Designing a minibinder against OsmC

An arginine on a helix of the bacterial osmotically inducible protein OsmC stands at the edge of a hydrophobic patch, offering both a greasy stem and a charged tip. A 66-residue minibinder covers this patch with its second and third helices. Every structure and every outcome here is a computational prediction, not a measurement.

Target sequence: MSESIEVSFPGGQRVDARIREFSIRTDQSREHGGDQSAPQPYDLFLSSIATCAGIFALKFCQSRNLSTEGLSLRMDWESNPKDLADSRIILSLTLPHGFPERYESSILRAMDLCAVKRTMETPPRFESRIDSGDRG

Starting binder: GNHGDFTVADARRHVEEARELAAQGRIDDAQNLLFDFIVDQYDAGSDDPETKALYEEMVQAIFEAQ

Folding the sequences together gives this model.
């Protein structure tokens, strides 16, 4: 069970999050009224997908005692402004030198294990409420 | 399929083993077992619907344990 994320508002359009011992900063682009001092919230959403896919590719290599030298991953997002449901996320994996050809489909399958991707396929319910306690 | 290396019975045993590992909090071990499943499935060239269903069951069990 995950713990809570505490959100704070340090000024301007910045919105920061704290999860356990980690701090995450966000801002908005200058076009949207921010100072562009940090990624926008949607950039973090996309990054979570990319890094989640990445860790499974990495773990696959490690579990097979394969070199990870040269391993890299690029994610491209193609949005459709006319239909957001038609947007595509494209994960392009660069395999390490000497990677066995027979494992190529398997490592791609391993990347599909990403919990973030699976959560989007069966999304959680959202509930919003006002905390009536006087806590700051 | 019915190759000497990996059967439907083997797949079911992997699912139960993965659930046990995940229940013990040994998520990495369960994931490694799933990687074994993936490799064995694709090396055998199997696209058998029952094996695919067991794969999804195994993935879901590990996901729920996190």
């Amino acid at each position: 069970m995950s713990e809570s994320i505490e959100v704070s508002f340090p000024g301007g359009q910045r919105v920061d999050a704290r999860i356990r011992e980690f701090s995450i900063r966000t801002d908005q682009s200058r076009e949207h009224g921010g100072d562009q001092s940090a990624p926008q919230p949607y950039d973090l959403f996309l990054s979570s997908i990319a890094t989640c896919a990445g860790i499974f590719a990495l773990k696959f290599c490690q579990s097979r005692n394969l070199s990870t030298e040269g391993l890299s991953l690029r994610m491209d997002w193609e949005s459709n402004p006319k239909d957001l449901a038609d947007s595509r996320i494209i994960l392009s994996l660069t395999l390490p030198h000497g990677f066995p050809e027979r494992y190529e489909s398997s490592i791609l399958r391993a990347m599909d294990l990403c919990a973030v991707k699976r959560t989007m396929e069966t999304p959680p319910r959202f509930e919003s409420r006002i905390d009536s306690g006087d806590r700051g | 399929g019915n190759h000497g290396d990996f059967t439907v019975a083997d797949a079911r045993r992997h699912v139960e083993e993965a659930r046990e590992l995940a229940a013990q909090g040994r998520i990495d071990d369960a994931q490694n077992l799933l990687f074994d499943f993936i490799v064995d499935q694709y090396d055998a060239g199997s696209d058998d619907p029952e094996t695919k269903a067991l794969y999804e069951e195994m993935v879901q069990a590990i996901f729920e344990a996190q």

That arginine is the target's R109. The patch includes F56, F60, A110 and L113, with K59, R64, R102 and R118 adding positive charge nearby. Each round changes the template, meaning the best design so far.

1. Problem: What does Q31->A/F35->M do to the binder's second helix? Solution: The modelled interaction gets much weaker. In the template, Q31 lies against the target's F56 and hydrogen-bonds to K59, while F35 nestles among the target's F56, K59, F60, A110 and L113. The variant cannot be placed reliably, so its contacts are unknown and neither change can be singled out.

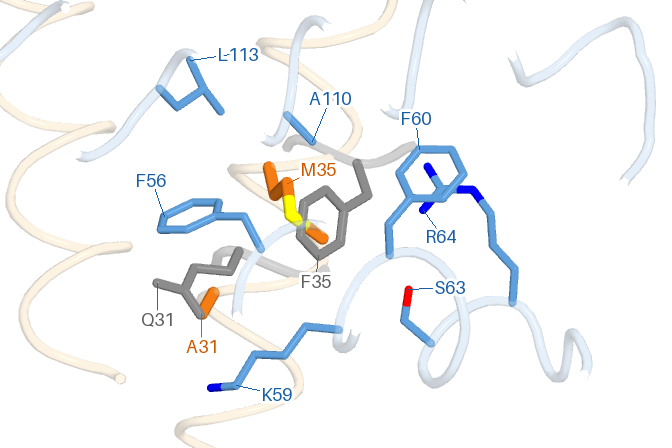
Q31->A/F35->M near the target's F56, K59, F60 and L113, with old side chains gray, new ones orange and target residues blue. In every panel, a dashed line is a polar contact in that particular model; the description keeps to bonds found in a majority of the models.

2. Problem: How does Q31->E/L33->A fare on the same helix? Solution: It comes out ahead in the prediction and becomes the template. E31 still rests on the target's F56 but turns the hydrogen bond with K59 into a salt bridge, and the binder's Y42 gains contact with the target's S106. Position 33 makes no lasting contact either way, so the charge pair is the likelier cause, though it is not tested alone.

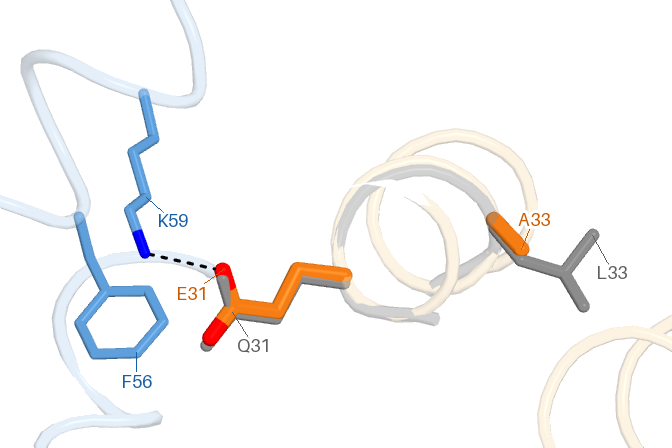
Q31->E/L33->A with the target's F56 and K59.

3. Problem: What follows from V39->A/Y42->W, one smaller side chain and one larger? Solution: The calculation strongly disfavors it. A39 still meets the target's F60 and Y103, and now R64, but has less bulk to offer. W42 keeps tyrosine's contact with the target's R109 while losing S105 and S106. The binder's D43 also loses its salt bridge to the target's R102. Either change could be responsible.

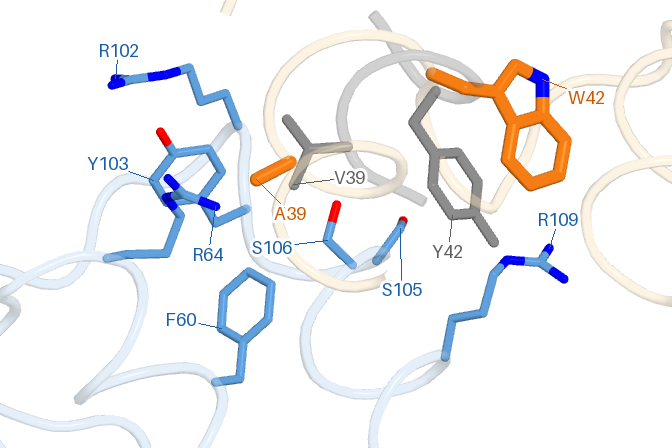
V39->A/Y42->W with the target's F60, Y103, S105, S106 and R109.

4. Problem: What does the larger ring of F35->W do? Solution: It ranks far worse, and no dependable bound arrangement emerges. F35 is closely surrounded by the target's F56, K59, F60, S63, A110 and L113, which suggests that a pocket suited to phenylalanine cannot accommodate tryptophan.

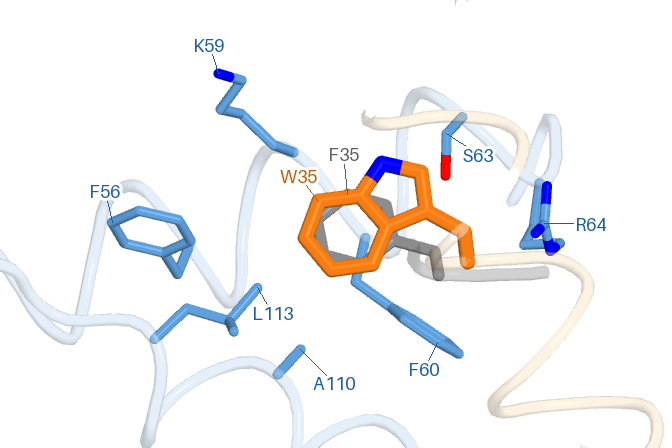
F35->W among the target's F56, K59, F60, A110 and L113.

5. Problem: How does this positively charged site receive V39->D/V59->D? Solution: The variant falls far behind in the prediction, and its position on the target is uncertain. The binder's V39 normally touches the target's F60 and Y103, and its V59 touches L113 and R118. Aspartates here would probably have to shed water against largely nonpolar surfaces, a cost that nearby positive charges need not repay.

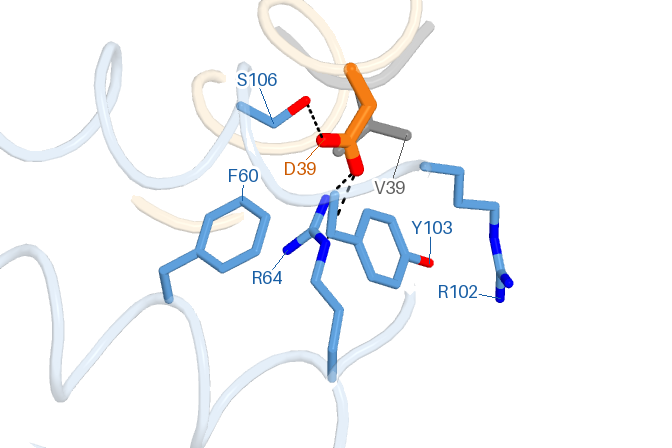
V39->D with the target's F60, R64 and Y103.

6. Problem: What does L34->M change? Solution: The ranking hardly moves, and the template stays. Methionine leans on the target's L113 as leucine does, so this position appears to accept either hydrophobic shape.

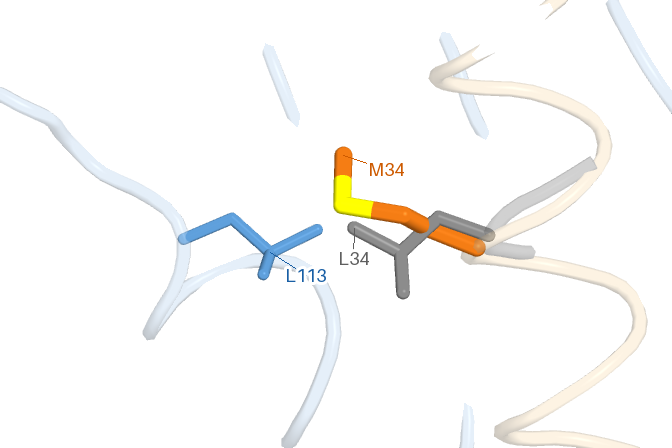
L34->M beside the target's L113.

7. Problem: E31->D/Y42->F shortens an acid and removes a hydroxyl; what results? Solution: The modelled interaction gets much weaker. D31 keeps the salt bridge with the target's K59 but no longer reaches F56. F42 stays against the target's R109 but leaves S105 and S106, and the bridge from the binder's D43 to the target's R102 disappears. Both changes give up contact, so their shares cannot be separated.

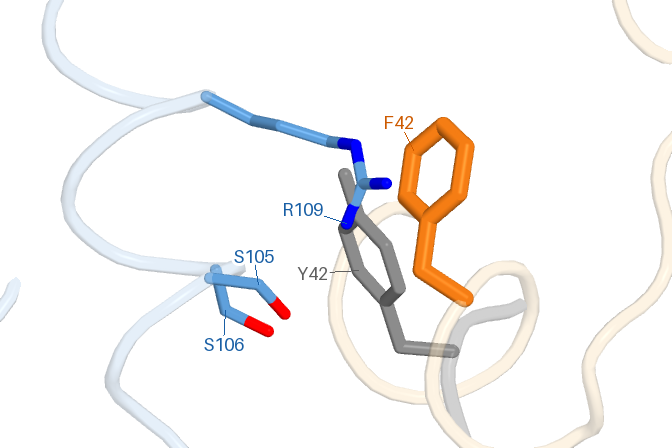
Y42->F with the target's S105, S106 and R109.

8. Problem: How does Y55->E/F63->V fare on the third helix? Solution: It ranks worse. E55 replaces tyrosine's packing against the target's R109 with a salt bridge, but V63 gives up phenylalanine's contact with the target's A115 and only grazes R118. The binder's E31 and F35 also slip off the target's F56 and L113, respectively. The lost packing may outweigh the new charge pair.

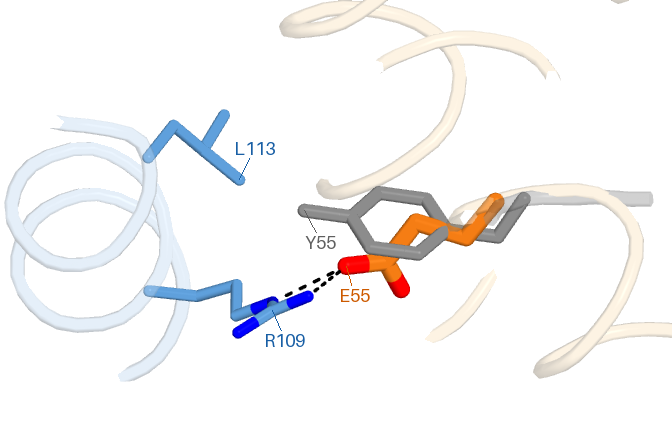
Y55->E with the target's R109 and L113.

9. Problem: What happens with Y42->H/D43->T? Solution: The prediction is about level with the template, which is kept. H42 trades tyrosine's packing for a hydrogen bond to the target's S105, and the binder's Q41 gains one to R109. T43 loses the bridge to the target's R102. The new bonds may offset the losses, and losing that bridge need not by itself explain rounds 3 and 7.

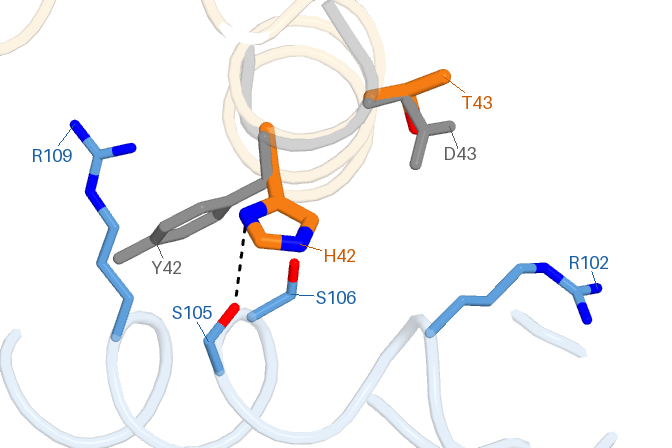
Y42->H/D43->T with the target's R102, S105, S106 and R109.

10. Problem: What does Y55->L do? Solution: The calculation has no real preference. Leucine settles against the target's L113 instead of R109. The binder's E56 gains a salt bridge to R109, its Q60 a hydrogen bond to R118, and its I38 a contact with A110. Meanwhile its E31 and F35 lose the target's F56 and L113, so gains and losses seem to cancel.

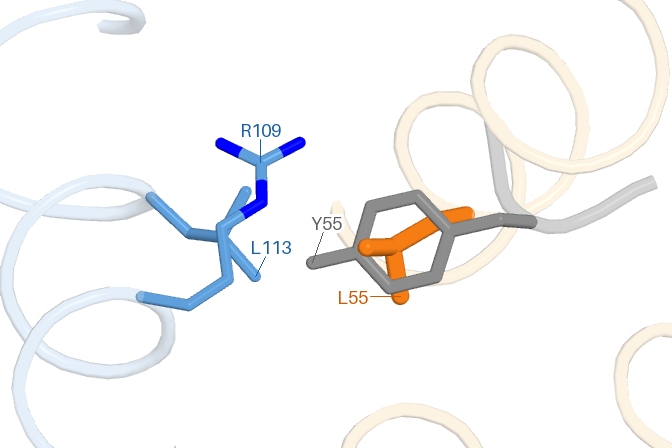
Y55->L with the target's R109 and L113.

11. Problem: And the polar side chain of Y55->Q? Solution: Again the modelled interaction is essentially unchanged, and tyrosine stays. Q55 hydrogen-bonds to the target's R109, while the binder's E31, F35, E56 and Q60 shift as in round 10. Position 55 apparently does not need an aromatic ring.

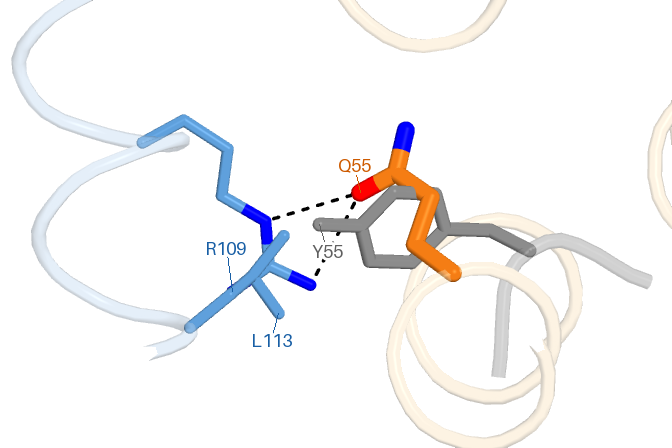
Y55->Q with the target's R109 and L113.

12. Problem: What comes of Y42->D by itself? Solution: It is favored by the calculation and is carried forward. Where tyrosine merely lies against the target's S105, S106 and R109, aspartate hydrogen-bonds to both serines and the S106 backbone and forms a salt bridge with R109. The binder's Q41 also bonds to R109, while its Y55 largely lets go. A compact acid seems to suit these hydroxyls and this positive charge better than a ring does.

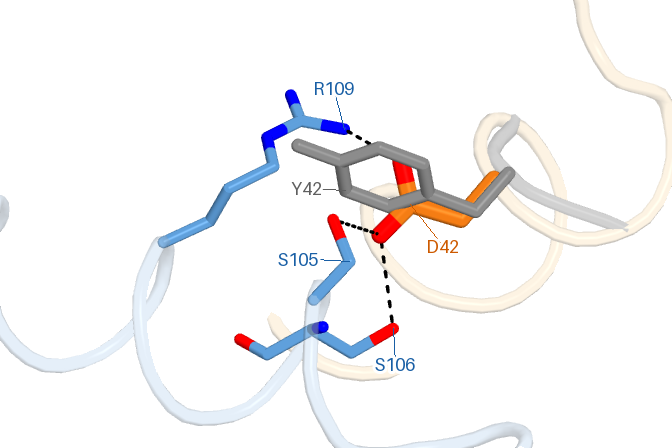
Y42->D with the target's S105, S106 and R109.

13. Problem: Does D5->T/E16->R, in a loop and the first helix, make a difference? Solution: It ranks about the same and is not kept. Neither position holds on to the target before or after, which fits the indifference to their charge.

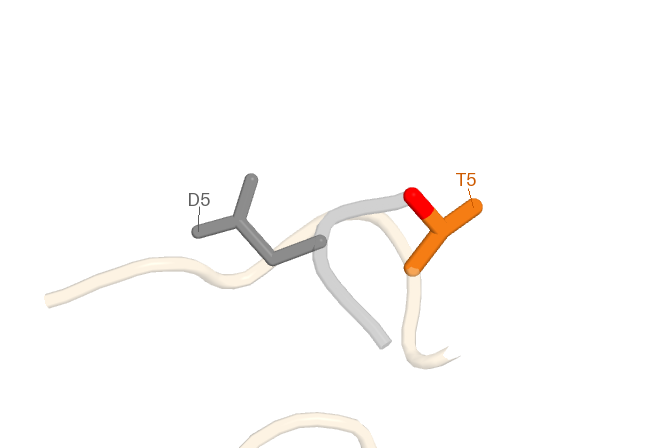
D5->T, with no target residue close enough to draw.

14. Problem: What about the charge reversal E20->R? Solution: The prediction stays level, and the template stands. This first-helix position lies away from the target, so neither side chain finds a partner there.

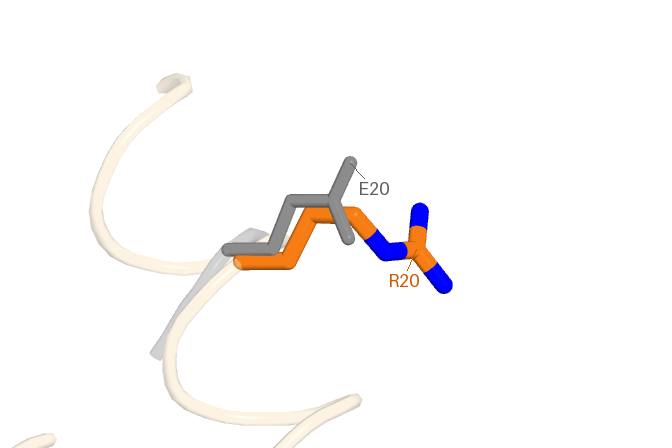
E20->R, with no target residue near enough to show.

15. Problem: How does D43->F/Y55->E compare with the template? Solution: It comes out far behind in the prediction. F43 forfeits the salt bridge to the target's R102 and finds no replacement. E55 bridges to the target's R109, which Y55 only brushes. An exposed phenylalanine may be costly, or E55 may compete with the binder's D42 for R109. Both variants containing E55 rank worse, but neither isolates it.

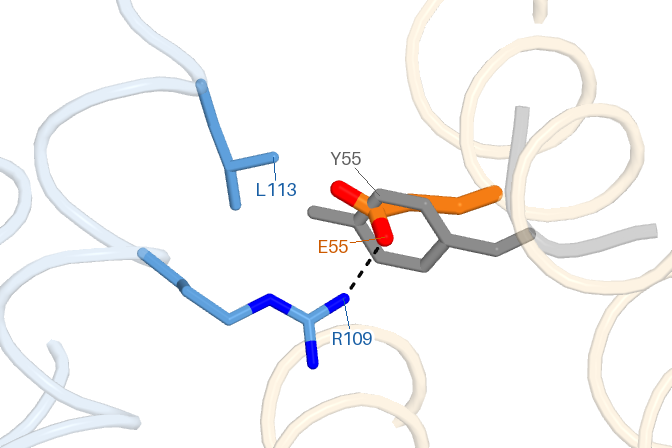
Y55->E beside the target's R109 and L113.

16. Problem: What does H14->F/T51->V do in the first and third helices? Solution: The modelled interaction gets stronger, and this becomes the template. Contacts do not explain it, since neither position engages the target before or after. The more hydrophobic side chains might steady the binder's own fold.

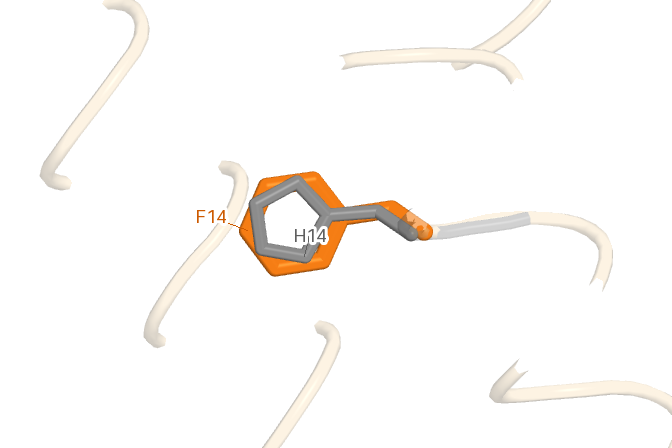
H14->F, with no target residue within drawing range.

17. Problem: What follows from F14->H/M58->L, which restores the histidine? Solution: The calculation disfavors it. Neither position has a lasting partner on the target, though the binder's V39 loses contact with the target's R64. The result is consistent with F14 helping indirectly, but M58->L could also account for it.

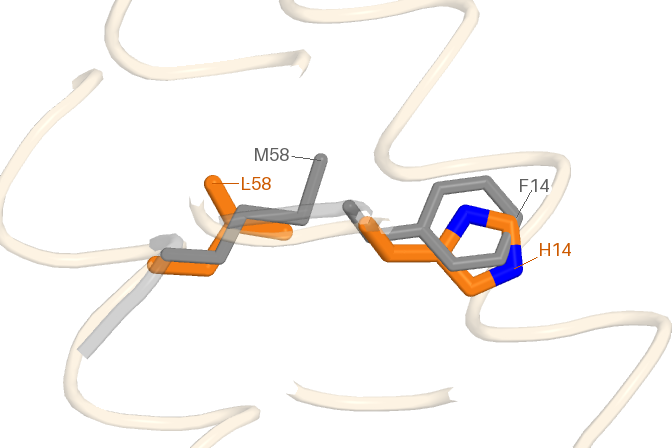
F14->H/M58->L, with no target residue close enough to appear.

18. Problem: How does F35->E/Y55->M fare? Solution: It ranks far worse. E35 forms a salt bridge with the target's R64 and a hydrogen bond to S63, but of phenylalanine's packing partners it keeps only F60. M55 lies against the target's R109. The binder's I38 gains the target's L113, but its V59 loses that contact and its E31 loses the bridge to K59. Given the tolerance at 55 in rounds 10 and 11, removing the ring at 35 is the likelier cause.

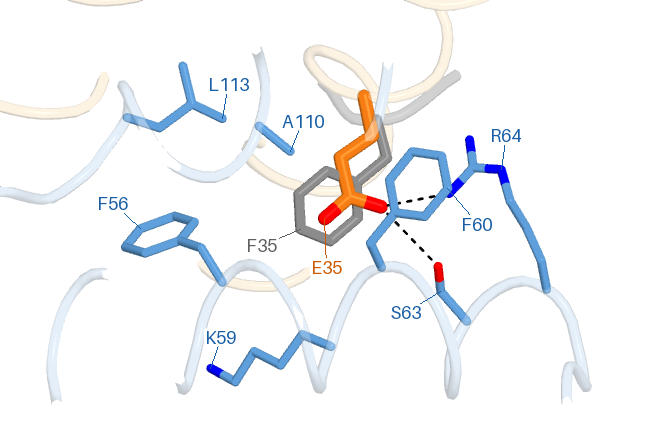
F35->E among the target's F56, F60, S63, R64 and L113.

19. Problem: What does removing one carbon with I38->V do? Solution: The modelled interaction gets weaker. Valine still touches the target's S106 and R109, but the binder's F35 loses the target's L113 while its E31 picks it up. Isoleucine's extra bulk may help seat the helix so that F35 fits fully.

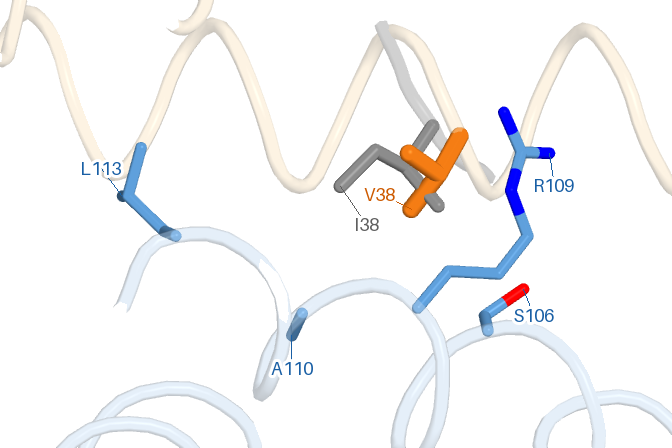
I38->V with the target's S106, R109, A110 and L113.

The best design is the template from round 16, carrying H14->F/Q31->E/L33->A/Y42->D/T51->V. It ranks far better than the start, and its interface is predicted with confidence.

Final binder: GNHGDFTVADARRFVEEARELAAQGRIDDAENALFDFIVDQDDAGSDDPEVKALYEEMVQAIFEAQ

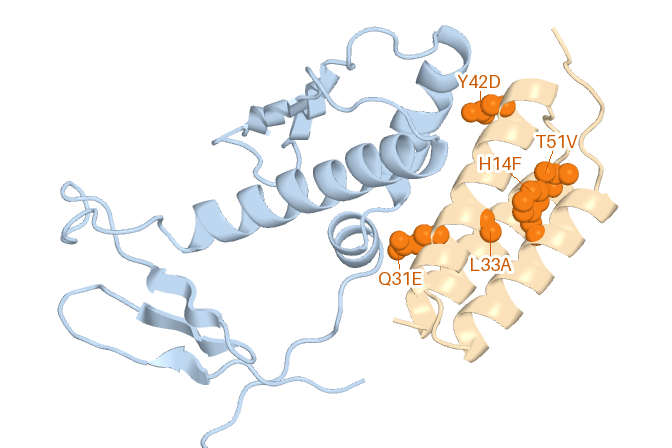
The final complex, with the target pale blue, the binder pale orange and side chains that differ from the start as orange spheres.

Against this target, the predictions favor a hydrophobic center bordered by well-placed acids. The center is the binder's F35, set among the target's F56, K59, F60, A110 and L113. Around it they favor isoleucine at 38 and leucine or methionine at 34, and they retain the binder's V39, V59 and F63 against the target's F60, L113 and A115, respectively.

At the border, they favor a short acid at binder position 42 for the target's S105, S106 and R109, and probably glutamate at 31, long enough to touch the target's F56 while pairing with K59. The binder's D28, D36 and E56 pair with the target's K59, R64 and R118, though none is varied here. Binder position 55 tolerates tyrosine, leucine or glutamine, and hydrophobic residues at 14 and 51 are favored as a pair.

The predictions argue against replacing F35, trimming I38 or putting acids on the hydrophobic contacts. Variants with a new salt bridge still rank worse when it comes with lost central packing.